The chemical problem at this site is covering a mixed surface, where methionine, leucine and tryptophan side chains lie among charged groups and exposed backbone. A binder has to shield the nonpolar parts from water without leaving buried polar groups unpaired. The target is a dihydrofolate reductase family protein from Actinomycetes, and the binder is a 66-residue minibinder with five strands. All structures and binding effects here are computed, and none has been measured.

Target: MRLSAASAKLLKEEWGNTGALVVGRHLYDMTNAWGGRHPMDVTTVVLTHRPPQDRPVADENFVLVTEGIEAAVAKAQEIAGEKTVVVNGGQMARQCLGAGLLDEIGIELVPVVLGGGTPLFADLGATPAQFDGPTTLVEGTGVTHIRYRVKE

Starting binder: DKEYPLKEISHRRFISIDDDGKRSILDQFIYQYEDDGDTWRVLIDEYRDDDGNYDVSISQGPKVEN

Computed backbone of the complex, before any changes:
């Protein structure tokens, strides 16, 4: 597998400007908290409906939020300061978009057709989301990186 | 255009089965590449489940300290 210089440049820039992550409880549980630290090495806010029984509510790597998606994003923004909050996972992205909390969507387009599955933004509710852009379009090896601004 | 060979340094598969027997699978790959004397990590996650969700993410990890 190979990474183009264009992809590497984009990924480094985005990583350098990431101040916090927001993830769902399911990925947090599946990975056993990524062994104690998210691999991006960025403080990670975990949205959950209830605190875990066997892990702290907060430490240097994770902050668990039980007050809903708006509270989770606000906490992540507090941690990130002027840097970007990145929402990780399709389900979290759908929730943020539906709540009007998403400024930009990032897509990694790969040349594979699955022939089925759940649409990325299924269950958005009544109003279609609209996007401007793309604000970023980078062609890598085996992937196209696309960023769209969410239209208000 | 310059390309970097990616060296796979780990591949972890996480499997979750819920109370209804529905399965979720996450494949997490960590790669490294060399750029001008520095070692960098690329993180690729592939998620799929029995509800038909499918996600791929590609992100940069921190520079590896020598």
């Amino acid at each position: 597998m190979r990474l183009s210089a264009a992809s590497a440049k984009l990924l480094k820039e985005e990583w350098g400007n990431t101040g916090a992550l927001v993830v769902g409880r399911h990925l947090y549980d599946m990975t056993n908290a990524w062994g104690g630290r998210h691999p991006m090495d960025v403080t990670t806010v975990v949205l959950t409906h209830r605190p875990p029984q066997d892990r702290p509510v907060a430490d240097e790597n994770f902050v668990l939020v039980t007050e809903g998606i708006e509270a989770a994003v606000a906490k992540a923004q507090e941690i990130a300061g002027e840097k970007t909050v990145v929402v990780n996972g399709g389900q979290m992205a759908r929730q943020c978009l539906g709540a009007g909390l998403l400024d930009e969507i990032g897509i990694e387009l790969v040349p594979v057709v699955l022939g089925g599955g759940t649409p990325l933004f299924a269950d958005l509710g009544a109003t279609p989301a609209q996007f401007d852009g793309p604000t970023t379009l980078v062609e890598g090896t085996g992937v196209t990186h696309i960023r769209y601004r969410v239209k208000e | 255009d310059k390309e970097y060979p990616l060296k796979e340094i780990s591949h972890r598969r996480f499997i979750s089965i819920d109370d209804d027997g529905k399965r979720s699978i996450l494949d997490q790959f960590i790669y490294q590449y060399e750029d001008d004397g520095d070692t960098w990590r690329v993180l690729i996650d592939e998620y799929r489940d029995d509800d038909g969700n499918y996600d791929v993410s590609i992100s940069q990890g921190p520079k590896v300290e020598n």

Each mutant is built on the baseline, meaning the best design so far, and compared with it.

E3->K and G52->V come as a pair. Binder E3, in strand 1, forms a salt bridge with target R2 and a hydrogen bond with target T141, while G52, in strand 5, pairs backbone to backbone with target T118. The mutant scores below the baseline. All three bonds disappear, leaving K3 against target R2 and V52 against target G117, and binder D55 loses its hydrogen bond too. Charge repulsion and a branched residue distorting the backbone are both plausible causes.

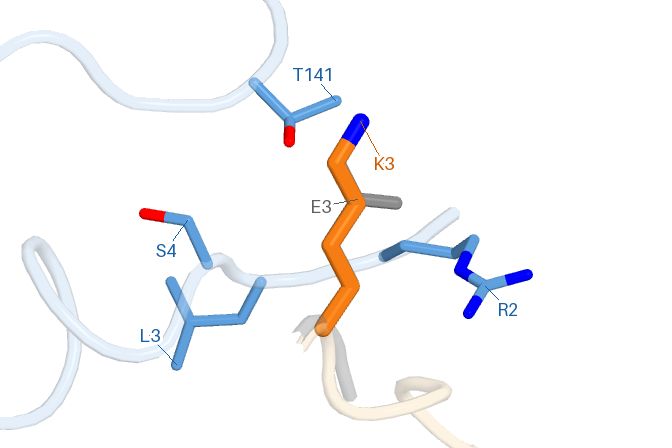
E3->K near target R2, L3, S4 and T141, with the old side chain gray, the new one orange and target residues blue. Dashes in these pictures mark polar contacts in a single prediction; the text goes by what most predictions agree on, which may be fewer bonds.

Y33->F removes the hydroxyl from a strand 3 tyrosine resting on target L3, A8 and K12. Predicted binding is reduced. The ring still meets L3 and A8 but no longer K12, suggesting that the polar tip helps it reach the lysine.

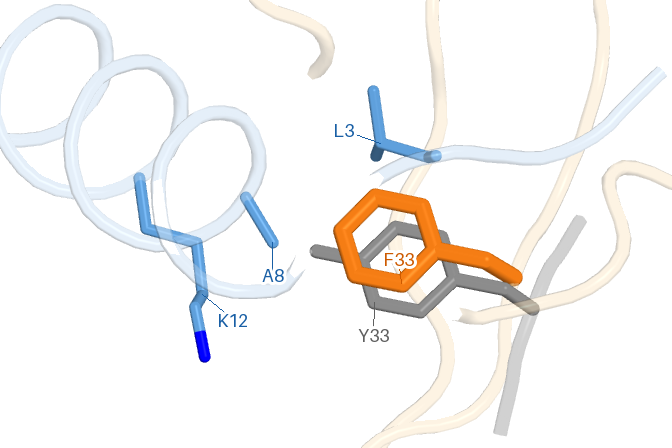
Y33->F with target L3, A8 and K12.

L6->E and P62->L alter two loop residues. L6 hydrogen-bonds to the backbone of target M1 and lies along M1, R2 and L3, while P62 sits against target W15, M40 and D41. This mutant scores far below the baseline. It cannot be placed reliably on the target, so there are no new contacts to interpret. Putting charge beside nonpolar residues could be costly, as could losing proline's rigidity.

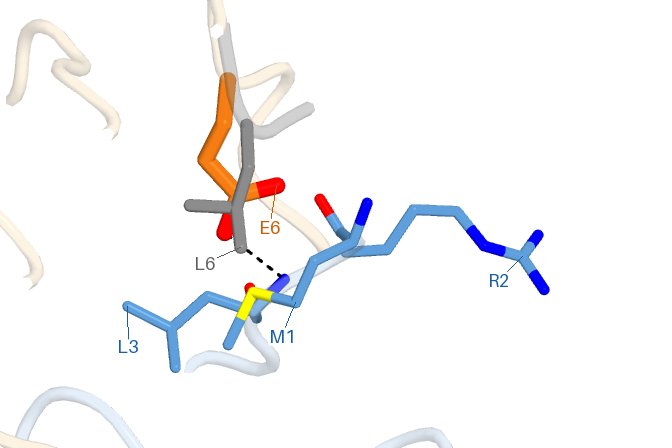
L6->E with target M1, R2 and L3.

D55->E lengthens a strand 5 acid that accepts a hydrogen bond from the backbone of target G90. Predicted binding is essentially unchanged, so D55 stays. Glutamate makes the same bond, apparently with room for its extra methylene.

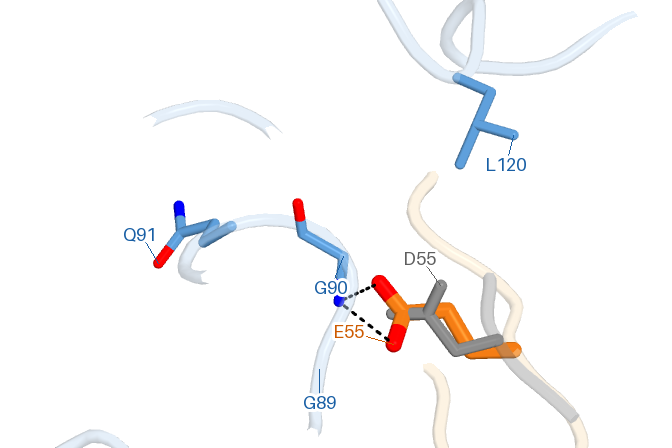
D55->E beside target G89, G90, Q91 and L120.

Also in strand 5, Y54->H changes a ring lying on target L114, and V56->F enlarges a side chain that only grazes target E108. Together they are predicted to strengthen binding, and both enter the baseline. H54 keeps the L114 contact and F56 settles against target E108 and V110, although binder Y47 loses its hydrogen bond to target H26. The added coverage by phenylalanine is a likely explanation, but this pair cannot separate the two effects.

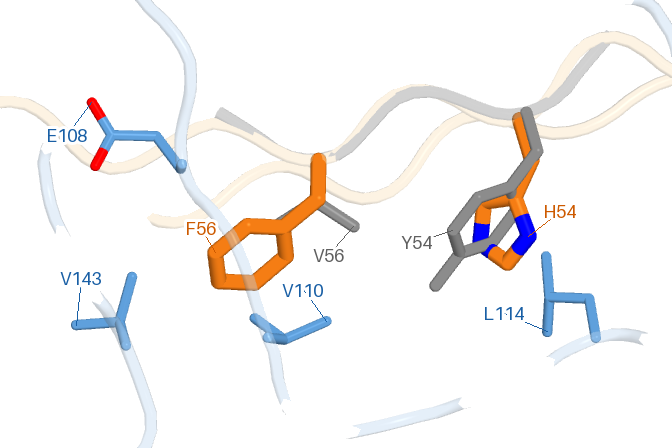
V56->F and Y54->H among target E108, V110, L114 and V143.

Y4->L replaces a strand 1 residue whose backbone pairs with target L3 and whose ring covers target A5 and A8. The mutant scores about level with the baseline and is not kept. Leucine retains the backbone bond and loses both alanine contacts, which suggests that they contribute little.

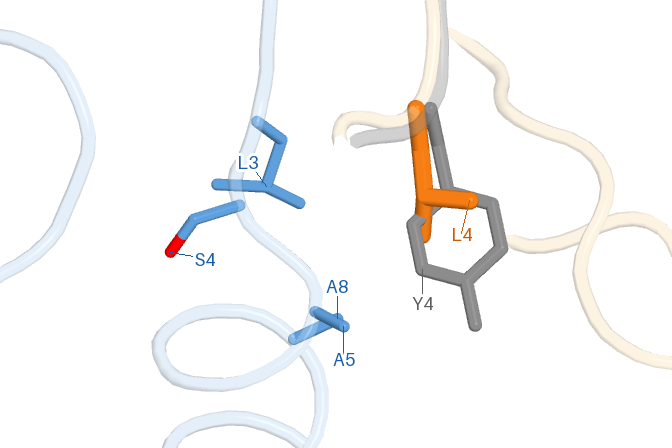
Y4->L with target L3, S4, A5 and A8.

S16->I changes a strand 2 serine touching target M30, and H54->Y returns tyrosine to the position against target L114. The combination is predicted to weaken binding. Both residues keep their partners, but elsewhere binder N53 loses a hydrogen bond to target R94, binder Y47 leaves target L27, and binder Q60 leaves target W15. The bulkier isoleucine may shift how the sheet sits, though it is not tested alone.

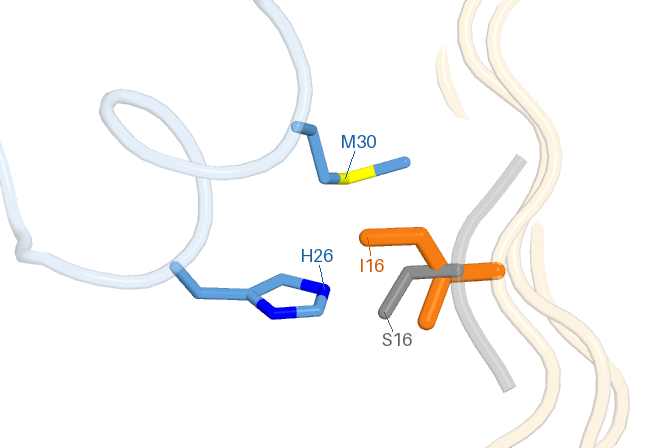
S16->I near target H26 and M30.

Y4->F, at the ring over target A5 and A8, is combined with the same H54->Y beside target L114. Predicted binding holds steady, and neither is adopted. F4 preserves the tyrosine's contacts and Y54 still meets L114, while the bond from binder N53 to target R94 is again lost. Position 54 thus seems to accept either ring, pointing indirectly to V56->F for the earlier gain and S16->I for the loss.

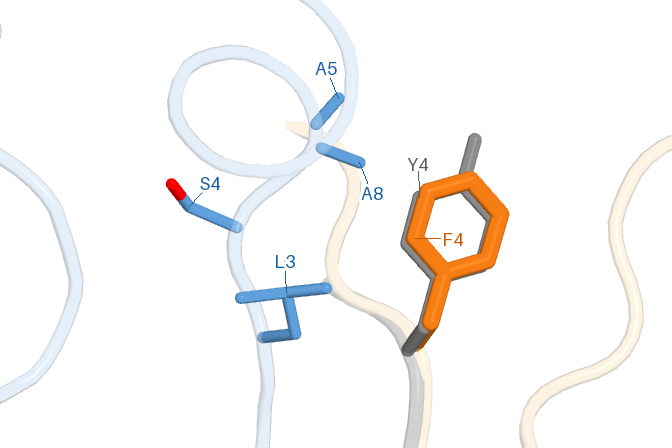
Y4->F with target L3, S4, A5 and A8.

L6->I moves the branch point of the loop residue lying along target M1, R2 and L3. The result is comparable to the baseline, which keeps leucine. Isoleucine holds the same contacts, including the backbone bond, so the two nonpolar shapes appear interchangeable. Binder I58 meanwhile trades target E108 for V143.

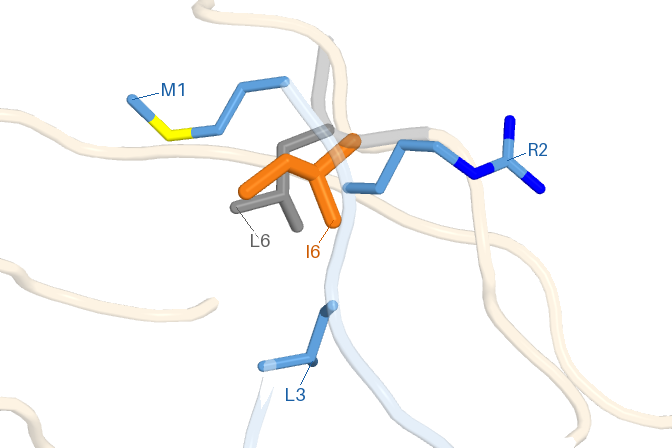
L6->I along target M1, R2 and L3.

K2->T changes a loop residue that hydrogen-bonds through its backbone to target A5. Predicted binding is about the same, and K2 remains. Threonine keeps that bond, as expected of an interaction that uses no side-chain atoms.

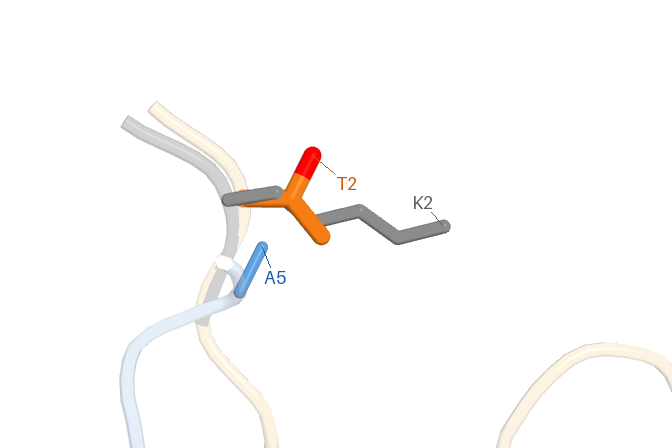
K2->T next to target A5.

G61->L adds a side chain in the loop after strand 5, where glycine has only marginal contact with target W15, P39 and M40. The mutant scores far above the baseline and takes its place. Leucine lies against P39 and M40, probably burying nonpolar surface that glycine leaves open. The gain comes even though binder Y33 loses contact with target A8 and K12, so that lysine contact is apparently dispensable in this setting.

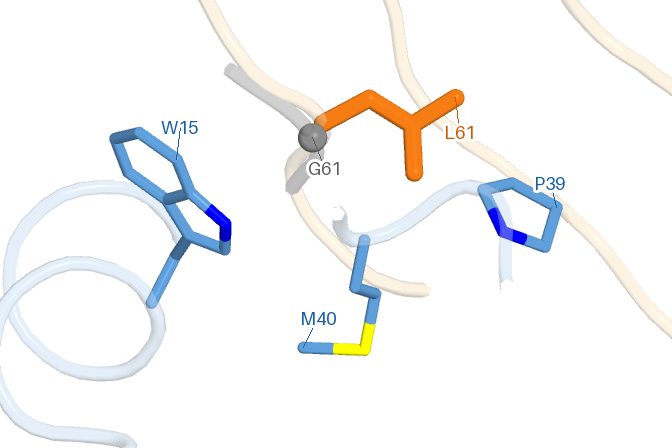
G61->L with target W15, P39 and M40.

K2->Q puts an amide on the residue whose backbone pairs with target A5. It scores alongside the baseline, now carrying L61, and is set aside. Glutamine keeps the bond and also leans on A5, and binder Y33 regains target A8, but these additions seem too minor to matter.

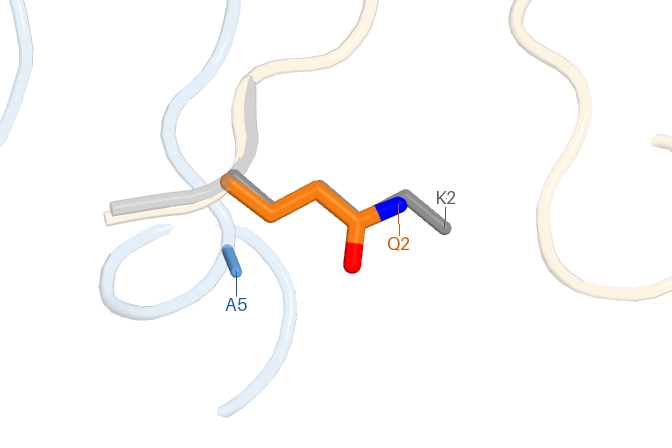
K2->Q next to target A5.

L61->A trims the side chain on target P39 and M40 to a methyl group. Predicted binding is reduced, and leucine stays. Alanine merely brushes target W15 and P39, and the return of binder Y33 to target A8 and K12 does not compensate. With both glycine and alanine scoring below leucine, nonpolar reach looks like the requirement here.

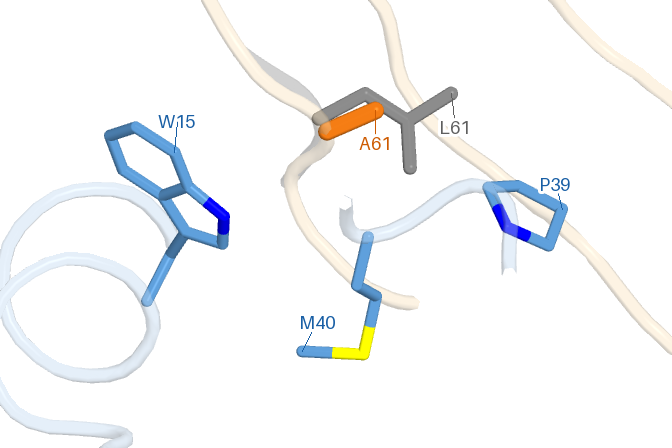
L61->A with target W15, P39 and M40.

G52->N replaces the strand 5 glycine bonded to the backbone of target T118. There is no appreciable change in predicted binding, so glycine is retained. Asparagine preserves that bond, adds another to T118 and touches target G117. The position can evidently hold a side chain, so the earlier loss with valine may reflect its branching or the accompanying E3->K.

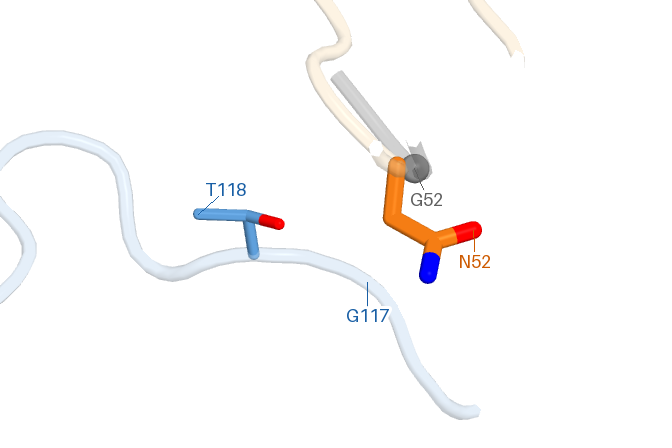
G52->N beside target G117 and T118.

K2->M places an uncharged, flexible chain at the backbone contact with target A5. The mutant roughly matches the baseline and is not carried forward. The bond persists, with new contacts from binder E3 to target S4 and binder Y33 to target A8. Taken with threonine and glutamine, this suggests that position 2 works mainly through its backbone.

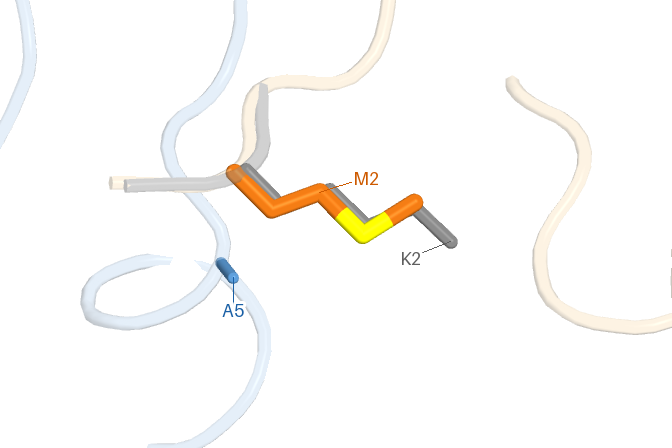
K2->M next to target A5.

Q28->E, in strand 3, changes a residue at the fringe of target W34 and P39, while V42->I, in strand 4, extends one that scarcely reaches target L3. Predicted binding is effectively unchanged, and the baseline stands. E28 remains peripheral and I42 now rests on L3. That contact may be worth little, or the new charge may offset it.

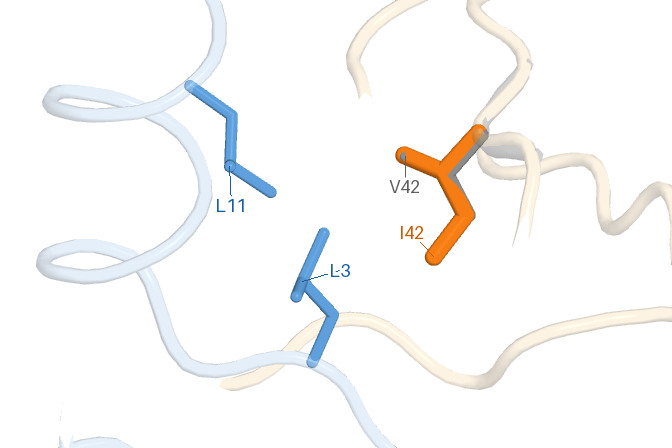
V42->I near target L3 and L11.

L43->I reshapes a strand 4 side chain lying on target P39. It scores on a par with the baseline, leaving L43 in place. Isoleucine also meets the proline, presumably offering a similar hydrocarbon surface.

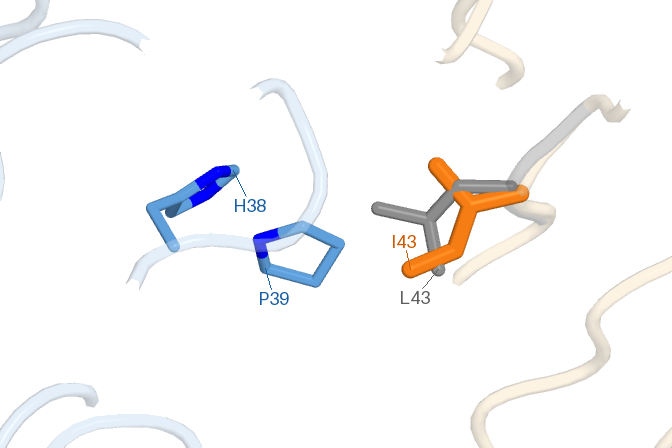
L43->I beside target H38 and P39.

F14->M replaces a strand 2 ring spanning target M30 and T31. Predicted binding stays much the same, and F14 is kept. Methionine touches only T31, while binder Y33 regains target A8, so the ring's contact with M30 does not appear essential.

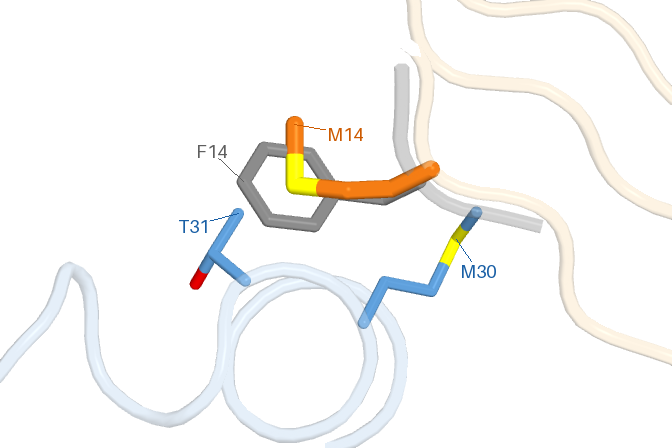
F14->M with target M30 and T31.

The best design overall carries Y54->H, V56->F and G61->L. It scores far above the starting binder, and its interface is predicted with confidence.

Final binder: DKEYPLKEISHRRFISIDDDGKRSILDQFIYQYEDDGDTWRVLIDEYRDDDGNHDFSISQLPKVEN

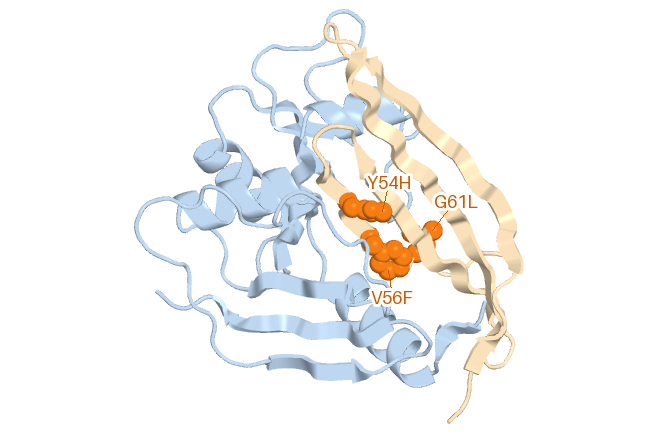
The final complex, with the target pale blue, the binder pale orange and the side chains from Y54->H, V56->F and G61->L as orange spheres.

For this target, the predictions favor substantial nonpolar side chains along binder strand 5 and the following loop. The clearest case is leucine at 61, against target P39 and M40. Phenylalanine at 56, over target E108 and V110, has less direct support, and either histidine or tyrosine seems to serve at 54. Around these, the best design keeps backbone hydrogen bonds from binder positions 2, 4 and 6 to the target's N-terminal stretch and from 52 to target T118, plus an acid at 55 facing target G90. Side chains can vary at 2 and 4, and similar nonpolar residues are tolerated at 6, 14 and 43.

The predictions disfavor a tiny residue at binder position 61 and, at least in the starting design, removal of the Y33 hydroxyl. They also suggest keeping binder E3 opposite target R2 and being wary of charge at 6, branched bulk at 16 or 52, and loss of P62, although each of those cautions rests on a double replacement.